# Designing a minibinder for a PqqD family protein

The target was a PqqD family protein from Armatimonadota.

Target sequence: MRTKSGFVLREVGEGTVLVPTGERVVDMNGMVILNDTAKFIWERLDGSRSAQSIAAELEETFEVTTDQASEDVTDFLAELERLGMLETEDAAD

Starting minibinder sequence: SKKLIEELILKLYEEIAKAVMKGRKPTKEELIETIKKFLEENGIKYDEKLVKELVDRIKFMVIKGKNYYPVDLQFDLELIKKILKNKQ

Modelled complex:
Amino acid sequence: MRTKSGFVLREVGEGTVLVPTGERVVDMNGMVILNDTAKFIWERLDGSRSAQSIAAELEETFEVTTDQASEDVTDFLAELERLGMLETEDAAD
Amino acid sequence: SKKLIEELILKLYEEIAKAVMKGRKPTKEELIETIKKFLEENGIKYDEKLVKELVDRIKFMVIKGKNYYPVDLQFDLELIKKILKNKQ
């Protein structure tokens, strides 16, 4: 699974925001504020990892349960899909 | 130019994000000051009436999630263009 180009993480105050860049700045109506869990997931959406693989890394790194890691990844990916920030499977795979 | 429009929108995103991270709405004064500073840094004449109109038209909605907060933002792009064309 891979994120679309044209979105970047920016550190703002003590937090992280996911913002559009380039042409997307005027076309997209918004941003996403992320905690450390969501930032970790975003950084691993590079086309080389499955949702299950990301969840396993999240579980190990944040010392959360398997169910919690899986839910966090699934919920965030569903939101990124809704916002149009994920490459479609036809384009990515 | 398109670059100035993009830079101003990103500055507004950052200012709004700072307030939301603290659990509050940005004030209109905070947004006006952000725009005024941007105009000054770029040698653009500050039109107080147009800038207040732009800020009055900014609409946003925060949807709180577990690990993320989508923030929908609407800017009047034509007002932004008008403000940015006001040379000193």
């Amino acid at each position: 699974m891979r994120t679309k180009s044209g979105f970047v993480l920016r550190e703002v105050g003590e937090g992280t925001v996911l913002v559009p860049t380039g042409e997307r700045v005027v076309d997209m109506n918004g941003m996403v504020i992320l905690n450390d869990t969501a930032k970790f997931i975003w950084e691993r959406l590079d086309g080389s990892r499955s949702a299950q693989s990301i969840a396993a890394e999240l579980e190990e790194t944040f010392e959360v349960t398997t169910d919690q890691a899986s839910e966090d990844v699934t919920d965030f990916l569903a939101e990124l899909e809704r916002l149009g920030m994920l490459e479609t499977e036809d384009a990515a795979d | 130019s398109k670059k100035l429009i993009e830079e101003l929108i990103l500055k507004l995103y950052e200012e709004i994000a700072k307030a939301v991270m603290k659990g509050r709405k940005p004030t209109k004064e905070e947004l006006i000051e952000t725009i005024k500073k941007f105009l000054e840094e770029n040698g653009i004449k500050y039109d107080e009436k147009l800038v207040k109109e732009l800020v009055d038209r900014i609409k946003f909605m925060v949807i709180k999630g577990k690990n993320y907060y989508p923030v929908d933002l609407q800017f009047d792009l034509e007002l932004i263009k008008k403000i940015l064309k006001n040379k000193q």

All structures and outcomes here were computed with a structural model, so they are plausible predictions that no experiment has checked.

1. The first candidate, E6R+L10A+Y13W, was predicted to bind far worse than the starting design. In the binder's first helix, L10 had rested against target V19 and V25, and alanine let go of both. W13 stayed on target G30 and M31 but lost tyrosine's contacts with V19 and P20 and its hydrogen bonds to the target backbone. Binder R6 kept the same neighbours, so the other mutations were the likelier causes.

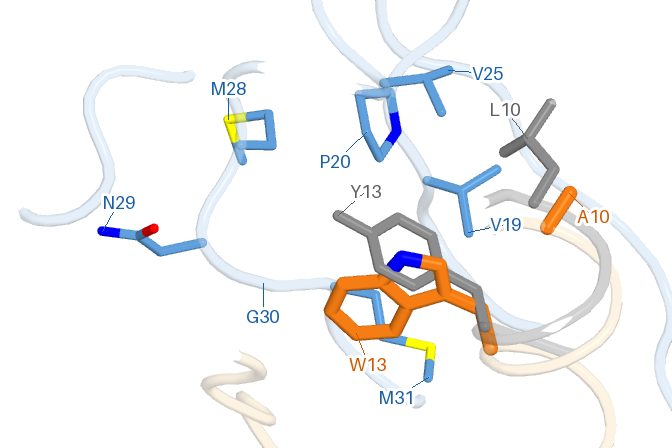
Y13W and L10A are shown near target V19, V25, G30 and M31, with old side chains in gray, new ones in orange and target residues in blue. Throughout, dashed lines are the polar contacts of just the one model drawn; the discussion ignores those that don't recur across predictions.

2. With the starting design still the current lead, L10R+K66E+D72V was far less likely to bind, by the model. The binder could not be placed reliably, leaving only the old contacts to reason from. L10R put a charge where leucine had met target valines, and K66E put an acid where a loop lysine had formed a salt bridge with target D72. Either could have been costly.

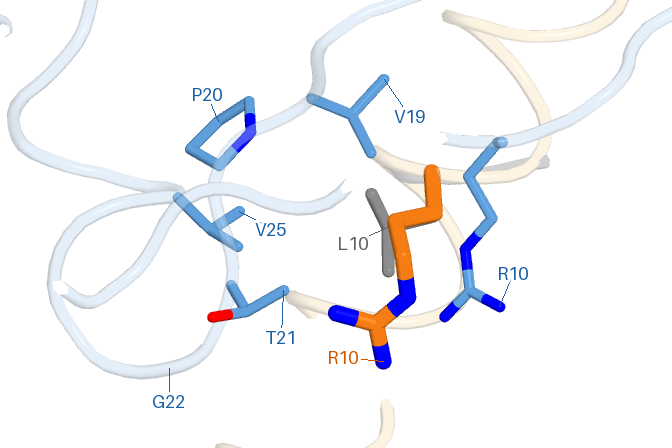
L10R is shown with target V19, P20 and V25.

3. Y13F+I63R+D72E was predicted to bind better and became the current lead. Binder F13 kept an aromatic ring against target P20, G30 and M31, suggesting that tyrosine's hydrogen bonds were dispensable. On the binder's first strand, where I63 had made no lasting contact, arginine formed a salt bridge with target E79, despite the nearby positive charge of target R82. Binder E72, like the aspartate, only grazed the target. The new bridge may have helped, but no mutation was tested alone.

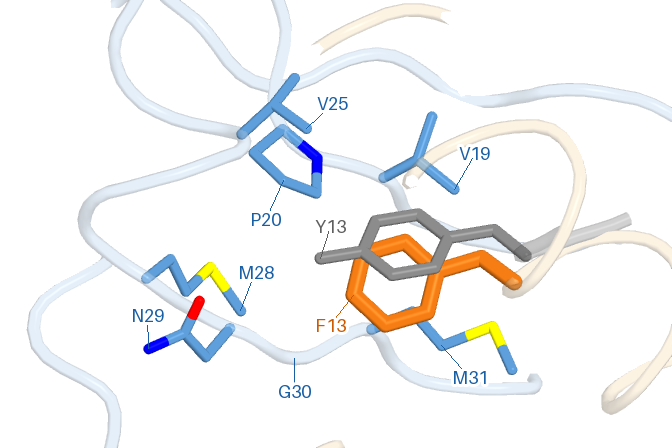
Y13F is shown with target P20, M28, G30 and M31.

4. Built on that new lead, F13L+E14K+K18E was predicted to bind worse. Leucine at binder position 13 still met target G30 and M31 but no longer reached P20. Further along the helix, both charge reversals preserved contact with target V12. Losing the ring was one possible cost, and another was putting lysine where the starting design's glutamate had paired with target R10.

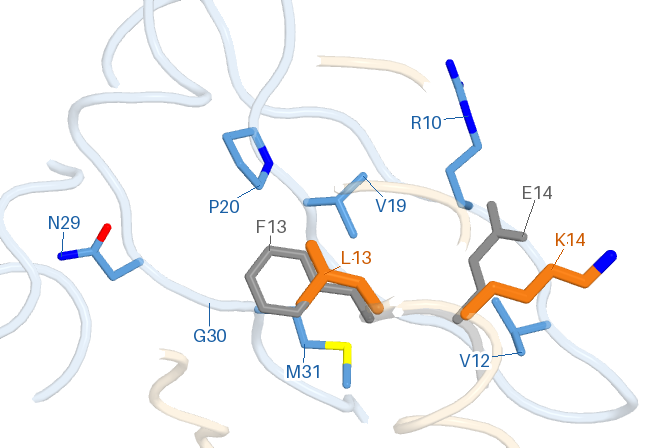
F13L and E14K appear beside target R10, V12, P20 and M31.

5. The model made R63Y+K66Y+N67H far less likely to bind than the current lead. The tyrosines removed the salt bridges from binder R63 to target E79 and from binder K66 to target E71 and D72, offering little in return. In the binder's loop, H67 preserved asparagine's hydrogen bonds. Stripping positive charge from beside an acidic target helix probably hurt, although the histidine could not be cleared.

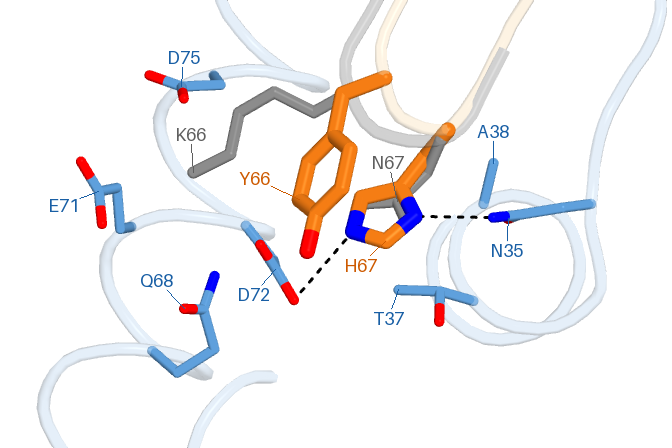
N67H and K66Y appear with target N35, T37, E71 and D72.

6. E6K+K66R+Y69H was predicted to bind about as well as the current lead, which stayed in place. Binder K6 still lay against target G22 and V25, and R66 maintained the salt bridges to target E71 and D72. On the binder's second strand, H69 kept the backbone hydrogen bond and side-chain contact with target I33. Each replacement seemed able to do its predecessor's job.

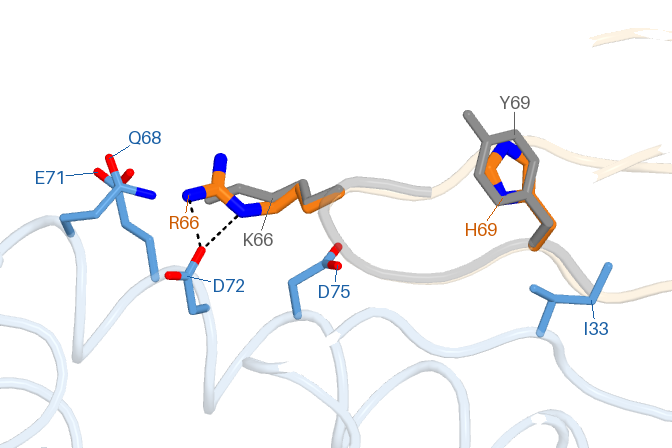
K66R and Y69H are drawn with target I33, E71, D72 and D75.

7. For L10R+L73P+L77G, the prediction was much worse binding. Binder position 10 lost its contact with target V25, and position 77, in the fourth helix, lost target V26. On the second strand, L73 had shared a backbone hydrogen bond with target N29, which disappeared with proline, a residue that has no amide hydrogen. Every mutation removed something, so the cost could not be assigned to one.

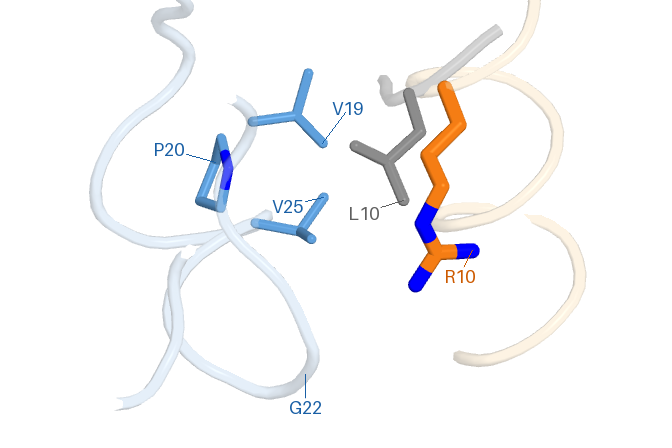
L10R is drawn near target V19, P20, G22 and V25.

8. K2R+Y68W+L77I was much less likely to bind, according to the model. On the binder's second strand, Y68 had nestled among target V32, D75, F76 and E79, hydrogen bonding to D75. Tryptophan kept those neighbours without the bond and may have been too bulky. Binder position 2 also lost a salt bridge to target E23, and position 77 again lost target V26.

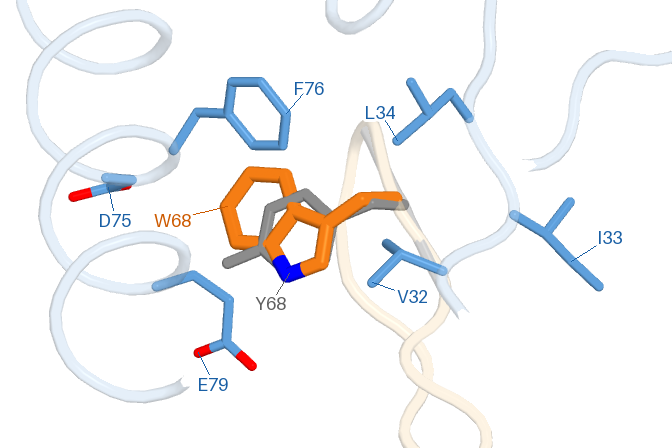
Y68W is shown among target V32, D75, F76 and E79.

9. Next came A17V+K66A+Y68R, which was predicted to bind far worse. The model found no dependable arrangement for the complex, so the new contacts were unknown. In the current lead, the small binder A17 sat against target M31 and I33, where valine might have been crowded. K66A removed the partner of target E71 and D72, while Y68R replaced a ring with a charge beside the nonpolar target V32 and F76.

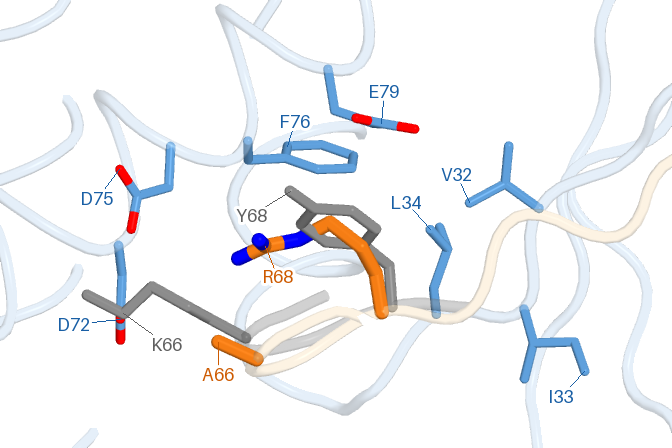
Y68R and K66A are shown with target V32, D72, F76 and E79.

10. E6Q+Y69I+F75Y was more likely to bind, by the model, and was carried forward as the current lead. Binder Q6 kept glutamate's contacts and added a hydrogen bond to the backbone of target G22, plausibly because its amide can act as a donor. In a binder loop, Y75 added a hydrogen bond to target N29, which phenylalanine had simply touched. Binder I69 preserved the pairing with target I33. The added bonds offered a reasonable explanation, even though binder N67 lost its bond to target D72.

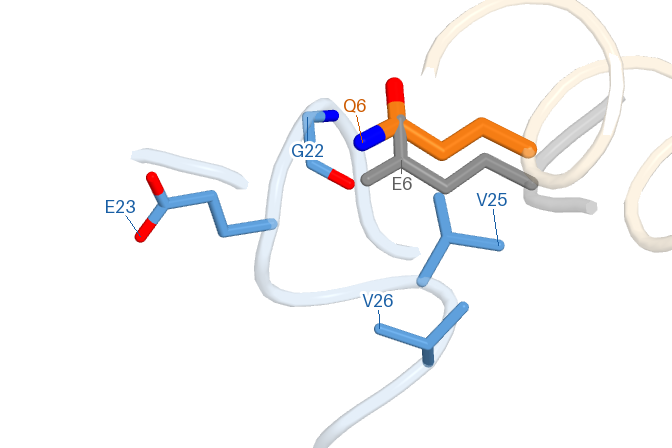
E6Q appears beside target G22, E23, V25 and V26.

11. Against this lead, M21I+N67G+Y68F was predicted to bind worse. In the binder's first helix, I21 kept target G15 and I33 but lost V12. Binder G67 retained backbone bonding to target N35, with no side chain left to lie against N35 and T37. F68 occupied tyrosine's site but, lacking the hydroxyl, could not hydrogen bond to target D75. These modest losses may have added up.

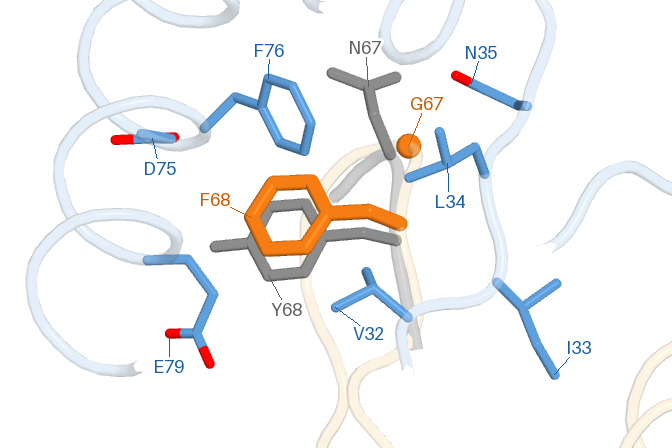
Y68F and N67G appear with target V32, N35, D75 and F76.

12. The candidate L10M+F13W+Y68K came out far less likely to bind in the model. Binder M10 retained leucine's contacts, but W13 held only target M31, giving up P20, N29 and G30. This echoed the first candidate and suggested that tryptophan fitted poorly there. Binder K68 lost target D75, and its flexible chain was probably a weak substitute for a ring against target V32 and F76.

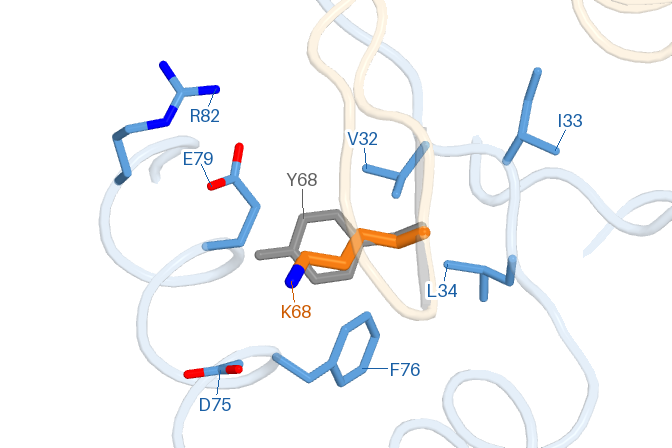
Y68K is drawn among target V32, D75, F76 and E79.

13. I9L+M21R+I69W was predicted to bind much worse than the current lead. Binder L9 still touched target V25, although neighbouring L10 no longer did. R21 exchanged contact with target V12 for a hydrogen bond to the backbone of target T16, and W69 kept its pairing with target I33 while also reaching N35. These contacts did not readily explain so large a drop.

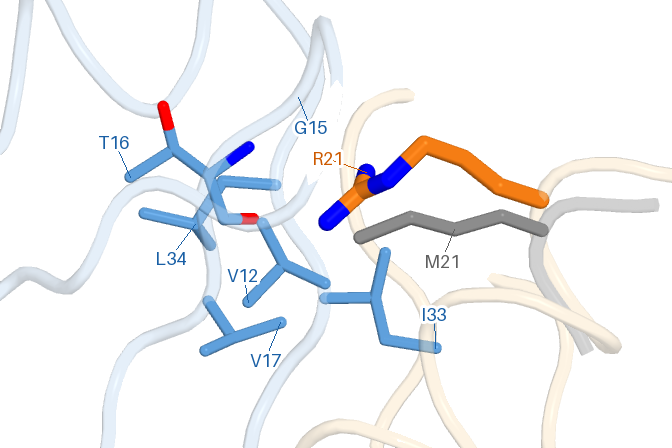
M21R is drawn with target V12, G15, T16 and I33.

14. With K2R+M21I+R63F, predicted binding was essentially unchanged, and the current lead was retained. Binder R2 only brushed target E23, I21 again lost target V12, and F63 gave up the salt bridge to target E79. That bridge therefore seemed dispensable here, a reason not to credit it alone for the third candidate. The tolerance of M21I also pointed toward N67G or Y68F as the trouble in the eleventh.

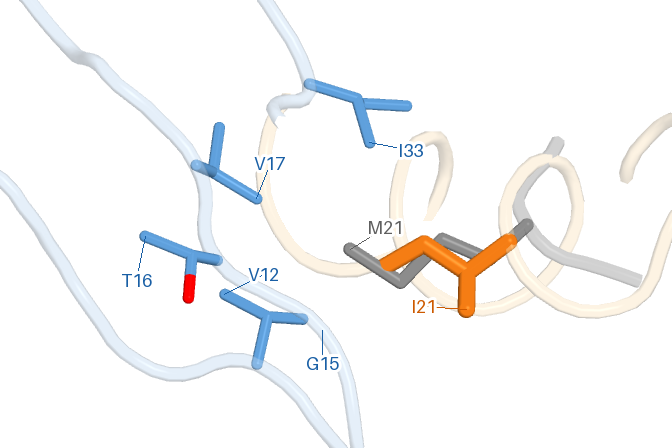
M21I is shown beside target V12, G15 and I33.

15. By the model, I9Y+L10F+N67H was far less likely to bind. Binder Y9 gained a hydrogen bond to the backbone of target M28, F10 kept target V19 and V25, and H67 added contacts with target A38 and D72. Meanwhile, binder Q6 lost its hold on target G22. The larger rings may have displaced the helix, but the contacts gave no clear answer, and making new ones was evidently not enough.

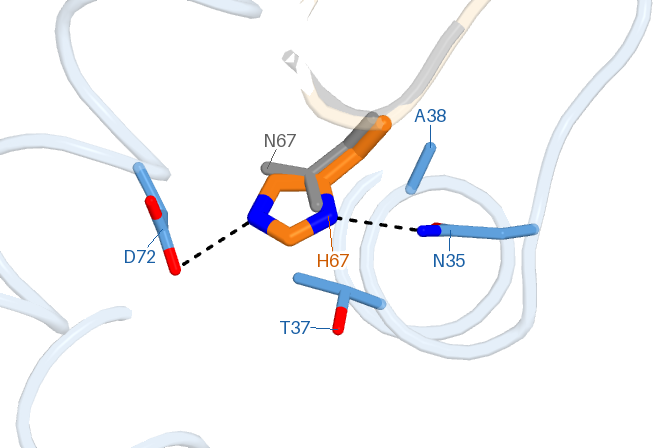
N67H is shown beside target N35, T37, A38 and D72.

16. L10I+Y68P+I69L was expected to bind far worse. Binder I10 lost target V19 and V25, suggesting that shape mattered there as well as hydrophobicity. P68 still met target V32 and F76 but lost D75 and E79, while L69 kept only its backbone bond to target I33. Proline generally suits strands poorly and may have strained this one.

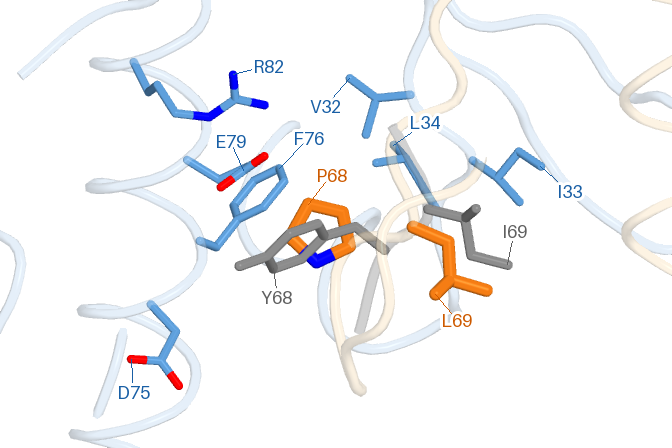
Y68P and I69L appear with target V32, I33, D75 and F76.

17. I16L+A17G+N67G was predicted to bind much worse than the current lead. Binder L16 stayed against target M31, but G17 scarcely reached target M31 and I33, which alanine had covered. G67 again lost the side-chain contacts with target N35 and T37, and neighbouring K66 lost its salt bridge to target D72. The glycines may also have loosened the binder's helix and loop.

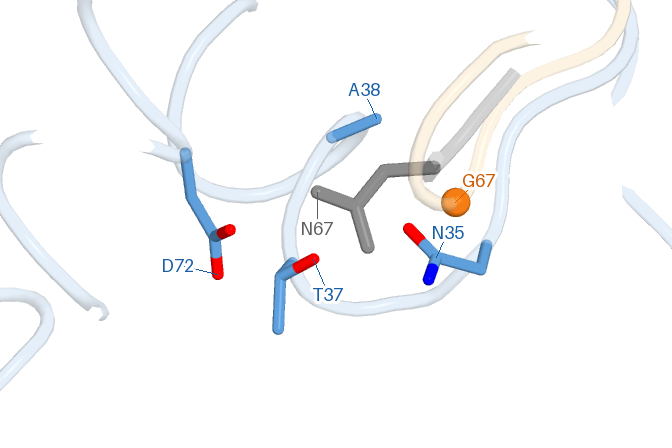
N67G appears with target N35, T37, A38 and D72.

The best design overall was the tenth candidate, which combined Y13F+I63R+D72E with E6Q+Y69I+F75Y. It was predicted to bind far better than the starting design, and its interface was modelled with confidence.

Final sequence: SKKLIQELILKLFEEIAKAVMKGRKPTKEELIETIKKFLEENGIKYDEKLVKELVDRIKFMVRKGKNYIPVELQYDLELIKKILKNKQ

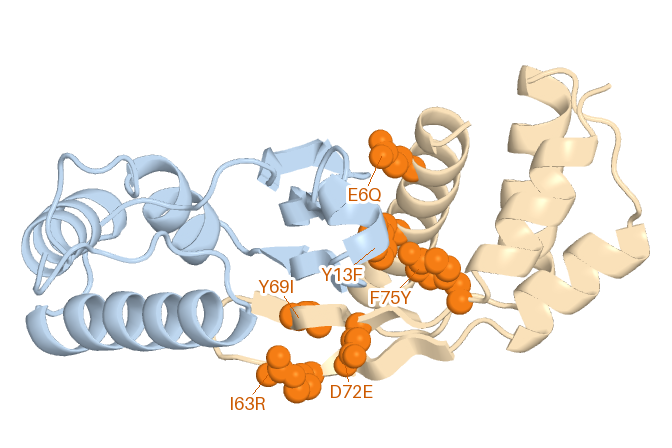
The whole final complex is shown with the target in pale blue, the binder in pale orange and the side chains that differ from the start as orange spheres.

For this target, the predictions favored a binder that paired a strand with the target's backbone and laid a helix over the adjoining nonpolar surface. Binder N67, I69, V71 and L73 made the backbone hydrogen bonds, to target N35, I33, M31 and N29 respectively. Along that stretch, the preferred side chains were asparagine at 67 and tyrosine at 68, which offered a ring for target V32 and F76 and a hydroxyl for D75. Binder position 69 accepted tyrosine, histidine or isoleucine.

On the binder's helix, the model favored leucine at 10 against target V19 and V25, phenylalanine at 13 over target G30 and M31, alanine at 17, and methionine or isoleucine at 21 beside target I33. Around this core, it favored lysine or arginine at binder position 66, facing the acidic target helix, and the best design carried hydrogen-bonding side chains at 6 and 75.

The predictions argued against replacing binder L10 or Y68, and against tryptophan at 13, proline in the pairing strand, glycine at 17 or 67, histidine at 67 and loss of the positive charge at 66. Because mutations always came in groups, each of these preferences remained an inference.